The starting design was a 112-residue nanobody directed at the alpha-helical domain of a bacterial NAD/NADP octopine/nopaline dehydrogenase.

Target sequence: MSSIFDMPCKSLPNYLSVTLTPSNPIFHTSRLYSIFKDWHEGITYPRNILFHEEWNNEASEIMIACDNELQSLCNKIPLDLSSVESLQDYYESHFPREMTNKIRSIKAFKGLKSPMIEIENRWIPDWNSRYFIADFNYELKVIKDISDLFAVPTPTIYMLWQWYCENTENNDSSFF

Starting design: EVQLVESGGGLVQAGGSLRLSCVASGILSDSIIMAWYRQPPGNERDWVATISSSSTFYADSVKGRFTVSRDNAKNTLYLQMNSLEPEDTATYYCWDTYRQIWGQGTLVTVSS

Here is the predicted structure of the unmutated complex.
Amino acid sequence: MSSIFDMPCKSLPNYLSVTLTPSNPIFHTSRLYSIFKDWHEGITYPRNILFHEEWNNEASEIMIACDNELQSLCNKIPLDLSSVESLQDYYESHFPREMTNKIRSIKAFKGLKSPMIEIENRWIPDWNSRYFIADFNYELKVIKDISDLFAVPTPTIYMLWQWYCENTENNDSSFF
Amino acid sequence: EVQLVESGGGLVQAGGSLRLSCVASGILSDSIIMAWYRQPPGNERDWVATISSSSTFYADSVKGRFTVSRDNAKNTLYLQMNSLEPEDTATYYCWDTYRQIWGQGTLVTVSS
Repeated sequence: MSSIFDMPCKSLPNYLSVTLTPSNPIFHTSRLYSIFKDWHEGITYPRNILFHEEWNNEASEIMIACDNELQSLCNKIPLDLSSVESLQDYYESHFPREMTNKIRSIKAFKGLKSPMIEIENRWIPDWNSRYFIADFNYELKVIKDISDLFAVPTPTIYMLWQWYCENTENNDSSFF
Repeated sequence: EVQLVESGGGLVQAGGSLRLSCVASGILSDSIIMAWYRQPPGNERDWVATISSSSTFYADSVKGRFTVSRDNAKNTLYLQMNSLEPEDTATYYCWDTYRQIWGQGTLVTVSS
């Protein structure tokens, strides 16, 4: 039994509400995939790609799909997880084009760069960045494992996890 | 409202091929992410493949043998299964990620 199930019952809803909060594990992973999906060793980019200002409809499509999967998981768990707001509601955007326009419009996101490192005036993804390590290994993977526990389909979250594992040779160990 | 109906399952010998179809009663668009799952006898449903507007992804166990595709004009998702193995025996389900609905499934049996 994982250590999560050993915690007192009254603290479990708070833990799950924080763990299932979508901002990092869905927002960042969807965008990272959209930027780097075609990357493999030997590919370099001519510049750092702006994370939010260059947001595209594919990132929005993936994020909305993950958001729907996460909300379905929250509804299946027999606890009050109503505090977990969907990204679609938070950004008041329920379609890919609408979401893309919204994210590109946020002034606080202007100029924010993607997790890349510069090598000889070219750029590659920084797989050791917290955007990759924390968001995939400690957030997305936990959501995926919880979804497996409750038998909730999360095929888009699975896709993002599979992509990450293929690029980092990570293994698919269950959190539970 | 919207329903997904899988077809194309059946009995096939190892090494053979099948093409599964999943027809939606509503409109599919490029922005809808679709998936295939399978449920081996006595086991839980396993993810097989996901298709987005521009990308496909596969479970390691089927990579190189299965191909997911879609024809939005026909509201249909496909799974081309080649080099079938007995371990591919399962009921195959399509999943609409946006609507969060399953099809009824189509049985594939691979004999050795």

All structures and changes in binding were predicted by computation, and none was measured in the laboratory. Residues are numbered sequentially along each chain, not by an antibody scheme.

Binder residues Ala35, Tyr37, Trp47, Trp95 and Trp102 gathered around target Pro153 and Pro155. In CDR2, Phe57 lay against target Tyr33, Met159 and Trp163, while serines 53 to 55 hydrogen-bonded to a polar patch formed by target Tyr33, Lys37, Glu58 and Glu61. This design was the first reference, the best design so far, on which each variant was built and against which it was compared.

## Position 50

The first variant carried tyrosine in place of Thr50, a CDR2 residue that hydrogen-bonded to the backbone of target Pro155 and packed against Met159. With this edit, the binder was predicted to hold the target more loosely than the reference did. No reliable pose emerged, but the ring was probably too large for a site where threonine's short side chain reached the target backbone.

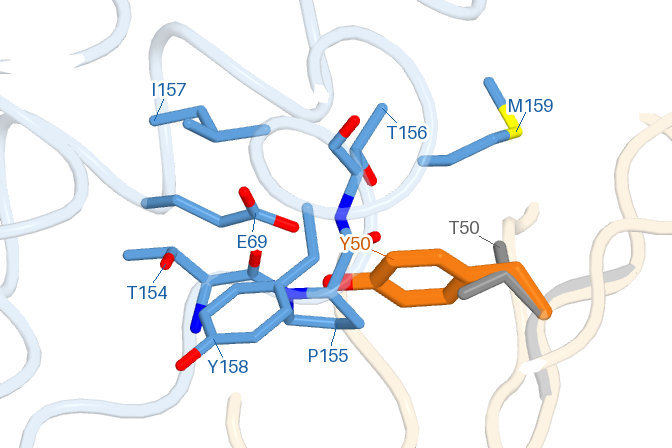
Tyrosine (orange) in place of Thr50 (gray), overlaid on the earlier pose, with target residues including Pro155 and Met159 in blue. These views use one predicted model apiece and draw its polar contacts as dashes; the text goes by what most predictions agree on, which may be fewer bonds.

## Position 52

Glutamate was introduced in place of Ser52, which only grazed target Glu58 and Glu61. The mutant was expected to bind far less avidly than the reference. Its placement was uncertain, although repulsion between the new carboxylate and these target glutamates was a likely cause.

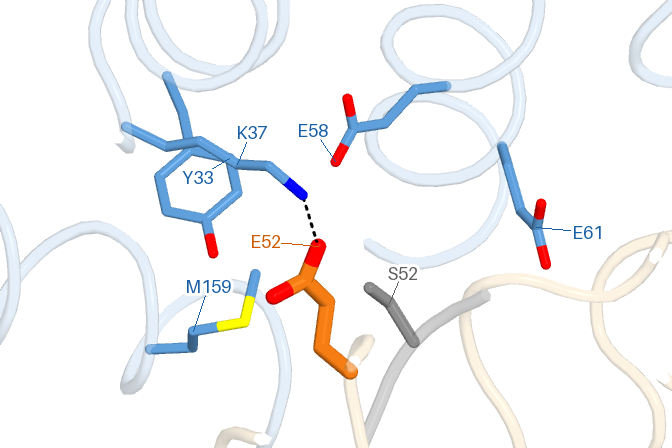
Glutamate in place of Ser52, near target Glu58 and Glu61.

## Positions 55 and 100

This variant combined valine in place of Ser55 with histidine in place of Gln100. Ser55 had hydrogen-bonded to target Tyr33, Lys37 and Glu58, and Gln100, in CDR3, to the backbone of target Asn68. Relative to the reference, predicted affinity was sharply lowered. The binder could not be placed with confidence. Lost hydrogen bonds may have contributed, but the two edits could not be separated.

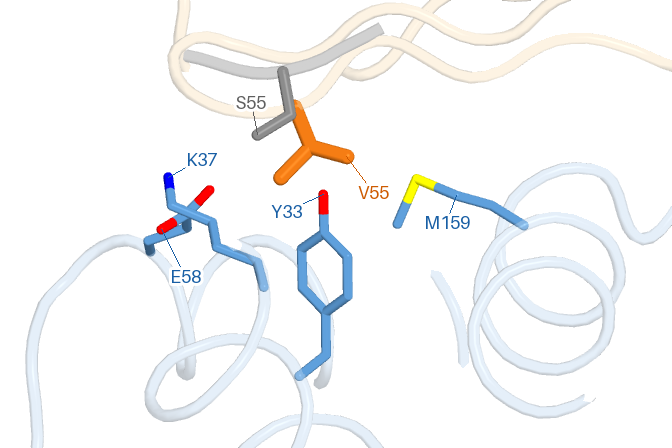
Valine in place of Ser55, overlaid on the earlier pose, with target Tyr33, Lys37 and Glu58.

## Positions 53 and 57

Arginine in place of Ser53 was paired with tyrosine in place of Phe57. The serine had hydrogen-bonded to target Glu61, and the phenylalanine had rested on target Tyr33, Met159 and Trp163. Following these edits, predicted binding was greatly enhanced, and the variant became the reference.

Arg53 formed a salt bridge with target Glu61, while Tyr57 kept the ring's contacts and added target Gln162. Binder Asp60 also no longer lay close to the like-charged target Glu166. Better charge pairing and broader packing plausibly both helped, although this variant isolated neither edit.

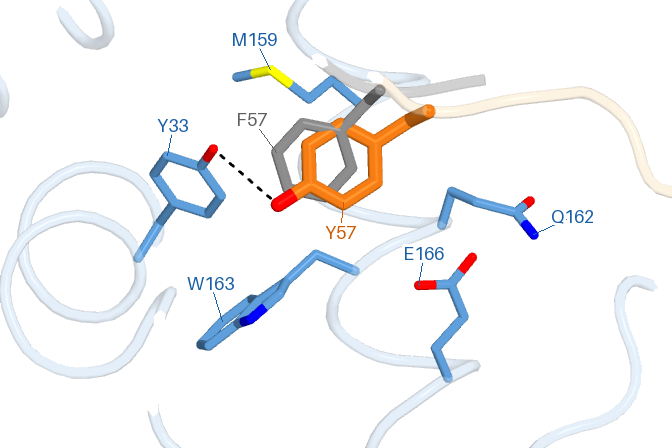
Tyrosine in place of Phe57, with target Tyr33, Met159, Gln162 and Trp163.

## Positions 35 and 58

The edits were tyrosine in place of Ala35, which sat in CDR1 against target Pro155, and asparagine in place of Tyr58, which brushed target Gln162. Computed affinity after these edits stood below that of the reference.

Tyr35 still met target Pro155 and hydrogen-bonded to Thr156, whereas Asn58 made no lasting contact. The pose shifted, bringing binder Ile32 and Ile33 to the target's acidic patch but separating Tyr37 from target Pro153 and Thr50 from target Pro155 and Met159. The larger residue at 35 may have displaced the binder, though the edit at 58 could also have mattered.

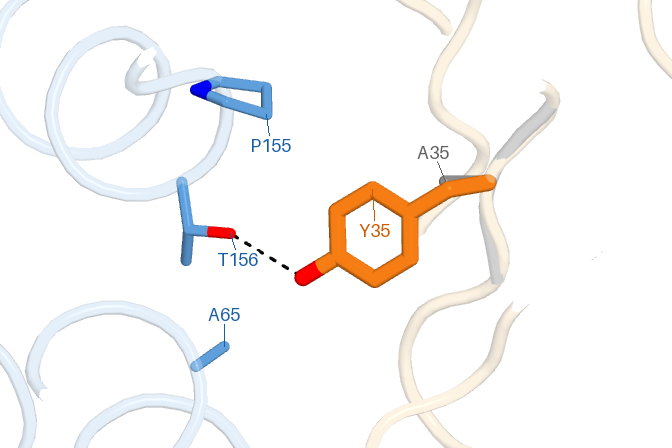
Tyrosine in place of Ala35, with the old binder overlaid on the new pose, near target Ala65, Pro155 and Thr156.

## Position 97

Serine was put in place of Thr97, a CDR3 residue resting against target Glu69. This binder was predicted to hold the target far more loosely than the reference did. Ser97 made only glancing contact with target Glu69 and Pro155, while binder Ile33 gained packing against target Thr156. Removing threonine's methyl group may have loosened the fit, but the contacts did not explain so large an effect.

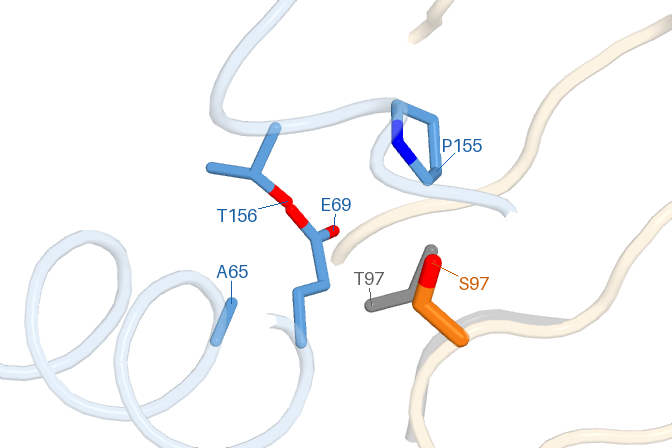
Serine in place of Thr97, with target Ala65, Glu69 and Pro155.

## Position 95

This variant had threonine in place of Trp95, whose ring extended from CDR3 over target Pro153 and Pro155. The mutant was expected to bind much less avidly than the reference, and it yielded no dependable pose. Aromatic rings stack well against proline, and a small threonine probably could not replace that surface.

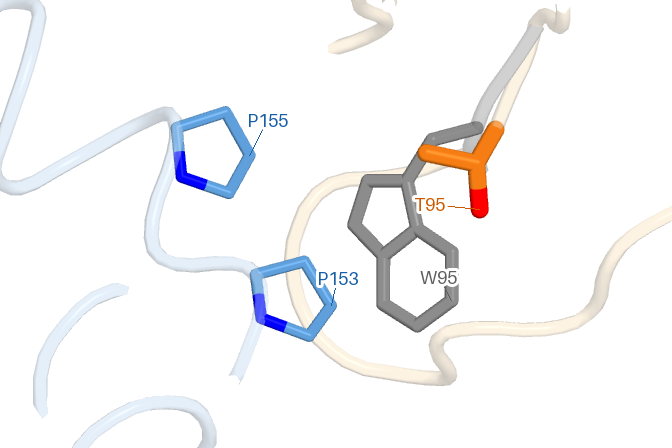
Threonine in place of Trp95, overlaid on the earlier pose, with target Pro153 and Pro155.

## Position 98

Asparagine was introduced in place of Tyr98, a CDR3 residue with no persistent target contact. Relative to the reference, predicted affinity was raised, and the edit was carried forward. Asn98 made no stable contact either, although binder Ser54 gained a hydrogen bond to target Lys37. An indirect effect on loop shape was possible, but no direct contact accounted for the gain.

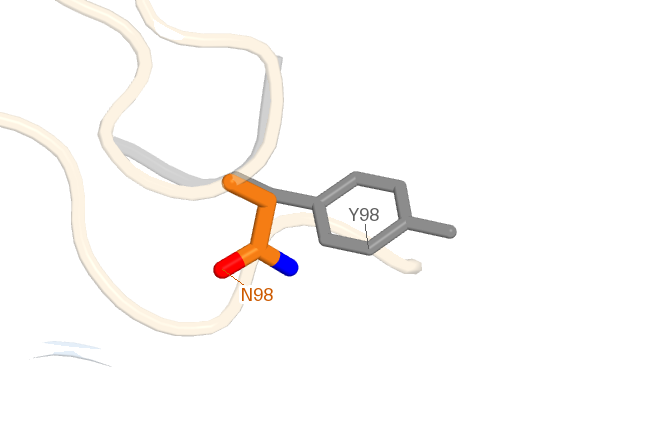
Asparagine in place of Tyr98, with no target residue close enough to be drawn.

## Position 97 alongside Asn98

Serine in place of Thr97 was tested on the new reference, where the threonine still leaned on target Glu69. Following this edit, predicted binding was essentially unaltered, and Thr97 was retained. Ser97 again only skimmed target Glu69 and Pro155. The same local change had been costly alongside Tyr98, suggesting that its effect depended on the neighbouring residue.

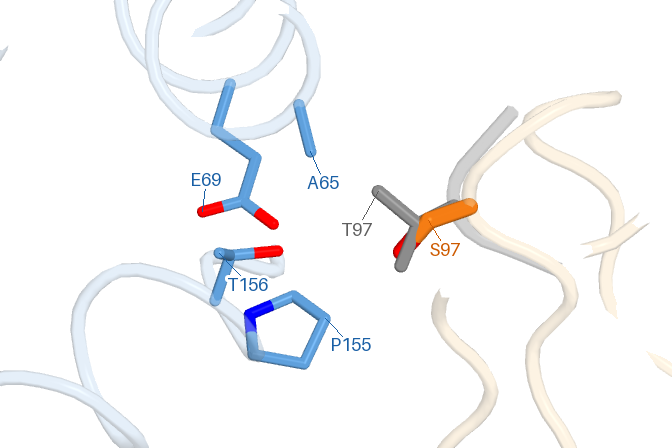
Serine in place of Thr97, near target Glu69, Pro155 and Thr156.

## Position 55

Arginine was put in place of Ser55, which by now touched target Tyr33 and Lys37 only lightly. Computed affinity after the edit stood far below that of the reference. Arg55 formed a salt bridge with target Asp38 and a hydrogen bond to the backbone of Lys37, while binder Ser54 lost its bond to Lys37. A bulky cation beside that lysine may have cost more than the new bonds returned.

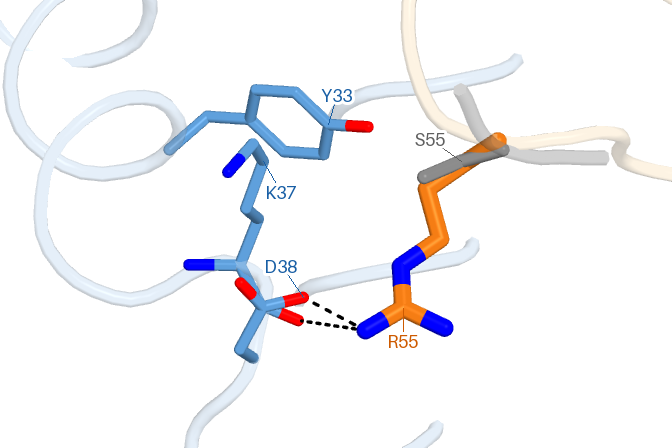
Arginine in place of Ser55, with target Tyr33, Lys37 and Asp38.

## Glutamine at position 33

This variant carried glutamine in place of Ile33, a CDR1 residue in loose contact with target Ile62, Ala65, Thr156 and Met159. The binder was predicted to hold the target far more loosely than the reference did. No pose could be trusted, but a polar amide may have suited this largely nonpolar surface poorly, or lacked the required shape.

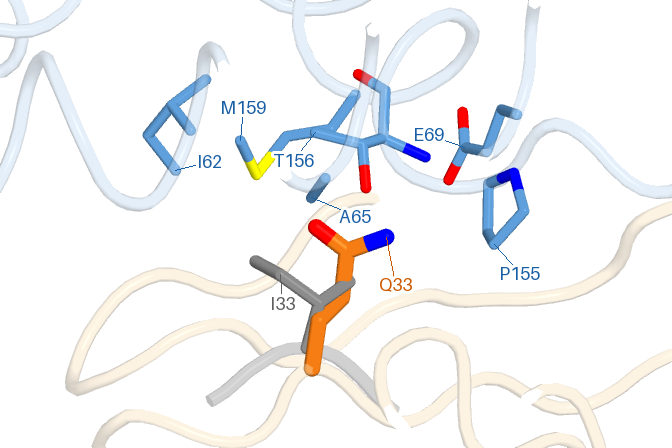
Glutamine in place of Ile33, overlaid on the earlier pose, with target Ile62, Ala65, Thr156 and Met159.

## Leucine at position 33

Leucine was then tried in place of Ile33, facing the same target residues. This mutant was expected to bind far less avidly than the reference, and its placement was also uncertain. Since leucine is similarly hydrophobic, polarity alone could not explain both results. Both replacements lacked isoleucine's beta branch, which may have supported the local binder structure or its fit to the target.

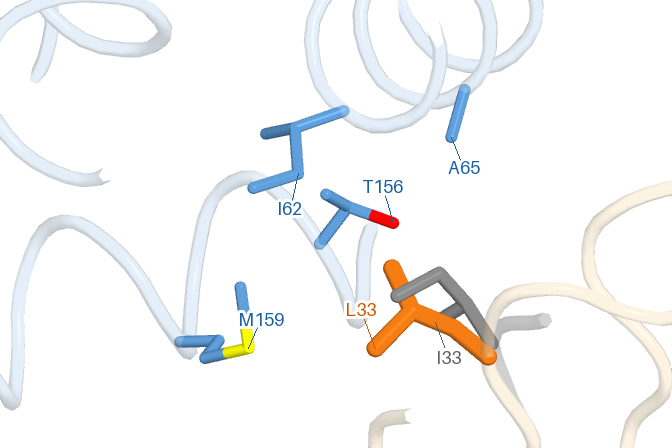
Leucine in place of Ile33, with target Ile62, Ala65, Thr156 and Met159.

## Position 57

Phenylalanine was restored in place of Tyr57, which in this reference hydrogen-bonded to target Tyr33 and packed against it, Met159, Gln162 and Trp163. Relative to the reference, predicted affinity was lowered. The ring kept its packing but lost the hydrogen bond, and new contacts from binder Ile33 to target Thr156 and binder Ser54 to target Glu58 did not compensate. This reversal isolated the hydroxyl, whose bond to Tyr33 was the likely benefit.

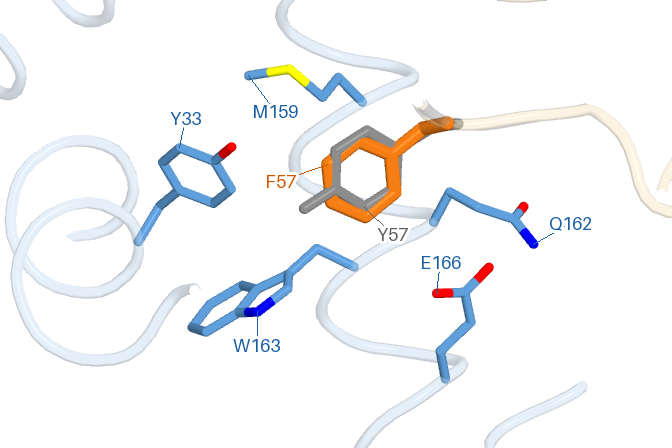
Phenylalanine in place of Tyr57, with target Tyr33, Met159, Gln162 and Trp163.

## Position 53

Glutamine was introduced in place of Arg53, the salt-bridge partner of target Glu61. Following this edit, predicted binding was reduced from that of the reference. Gln53 found no consistent partner, suggesting that arginine's charge and reach mattered at this acidic patch.

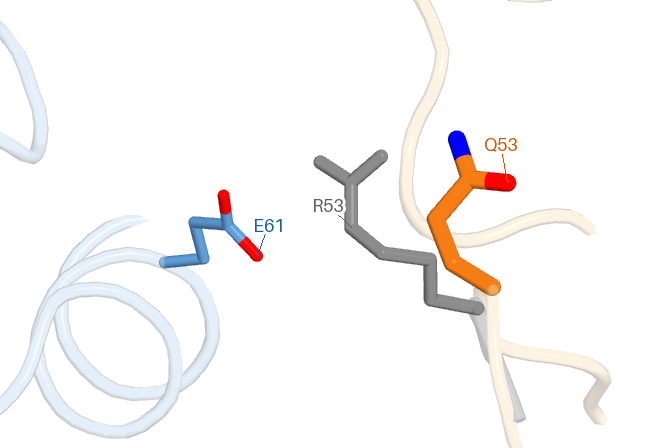
Glutamine in place of Arg53, with target Glu61.

## Position 58

This variant had histidine in place of Tyr58, a CDR2 residue whose backbone hydrogen-bonded to target Gln162. Computed affinity after the edit stood about level with that of the reference, and Tyr58 was kept. His58 preserved the bond, which presumably depended little on the side chain.

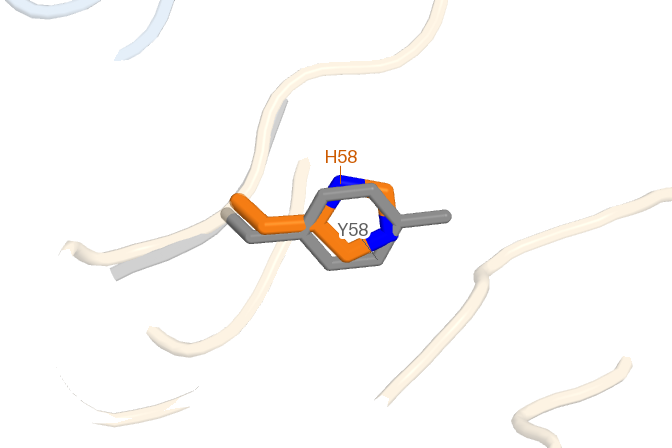
Histidine in place of Tyr58, with no target residue near enough to be drawn.

## Histidine at position 52

Histidine was put in place of Ser52, which now made only marginal contact with target Tyr33 and Met159. This binder was predicted to hold the target more tightly, and it became the reference. His52 packed against target Glu58, Ile62 and Met159 and hydrogen-bonded to Glu61, although binder Ser54 lost its bond to target Lys37. The ring probably filled spare room and supplied a donor to the acidic patch, where glutamate had brought a like charge.

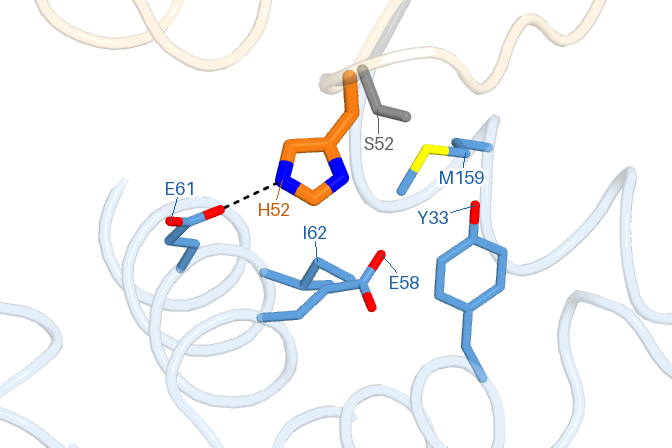
Histidine in place of Ser52, with target Glu58, Glu61, Ile62 and Met159.

## The final design and the target's preferences

The best design carried histidine in place of Ser52, arginine in place of Ser53, tyrosine in place of Phe57 and asparagine in place of Tyr98. It was predicted to bind far better than the starting design, with a confidently modelled interface.

Final design: EVQLVESGGGLVQAGGSLRLSCVASGILSDSIIMAWYRQPPGNERDWVATIHRSSTYYADSVKGRFTVSRDNAKNTLYLQMNSLEPEDTATYYCWDTNRQIWGQGTLVTVSS

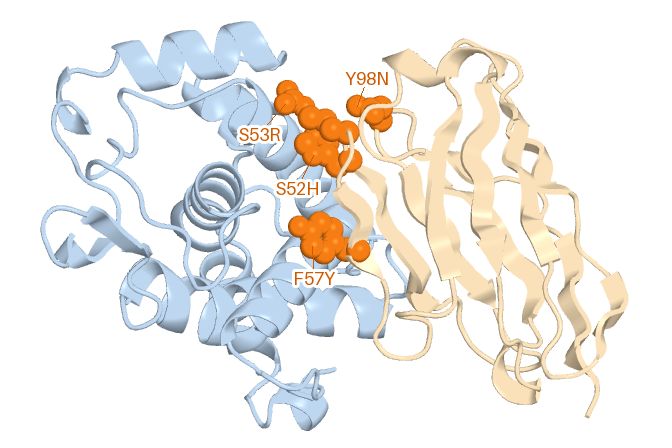
The final complex, with the target pale blue, the binder pale orange and the side chains that differ from the start as orange spheres.

The predictions favored an aromatic surface over target Pro153 and Pro155, supplied by binder Tyr37, Trp47, Trp95 and Trp102, of which only Trp95 was varied. Nearby, they favored isoleucine at binder position 33, compact threonine at 50 and, less certainly, a small residue at 35. Toward target Glu58 and Glu61, they preferred a hydrogen-bonding ring at 52 and a long cation at 53. At 57, they preferred tyrosine, which combined packing with a hydrogen bond to target Tyr33. Asparagine at 98 helped without direct contact, and 58 tolerated histidine.

The predictions argued against negative charge at 52, a bulky ring at 50, a small residue at 95, arginine at 55 and even a conservative replacement of Ile33. Serine at 97 was tolerated only alongside Asn98.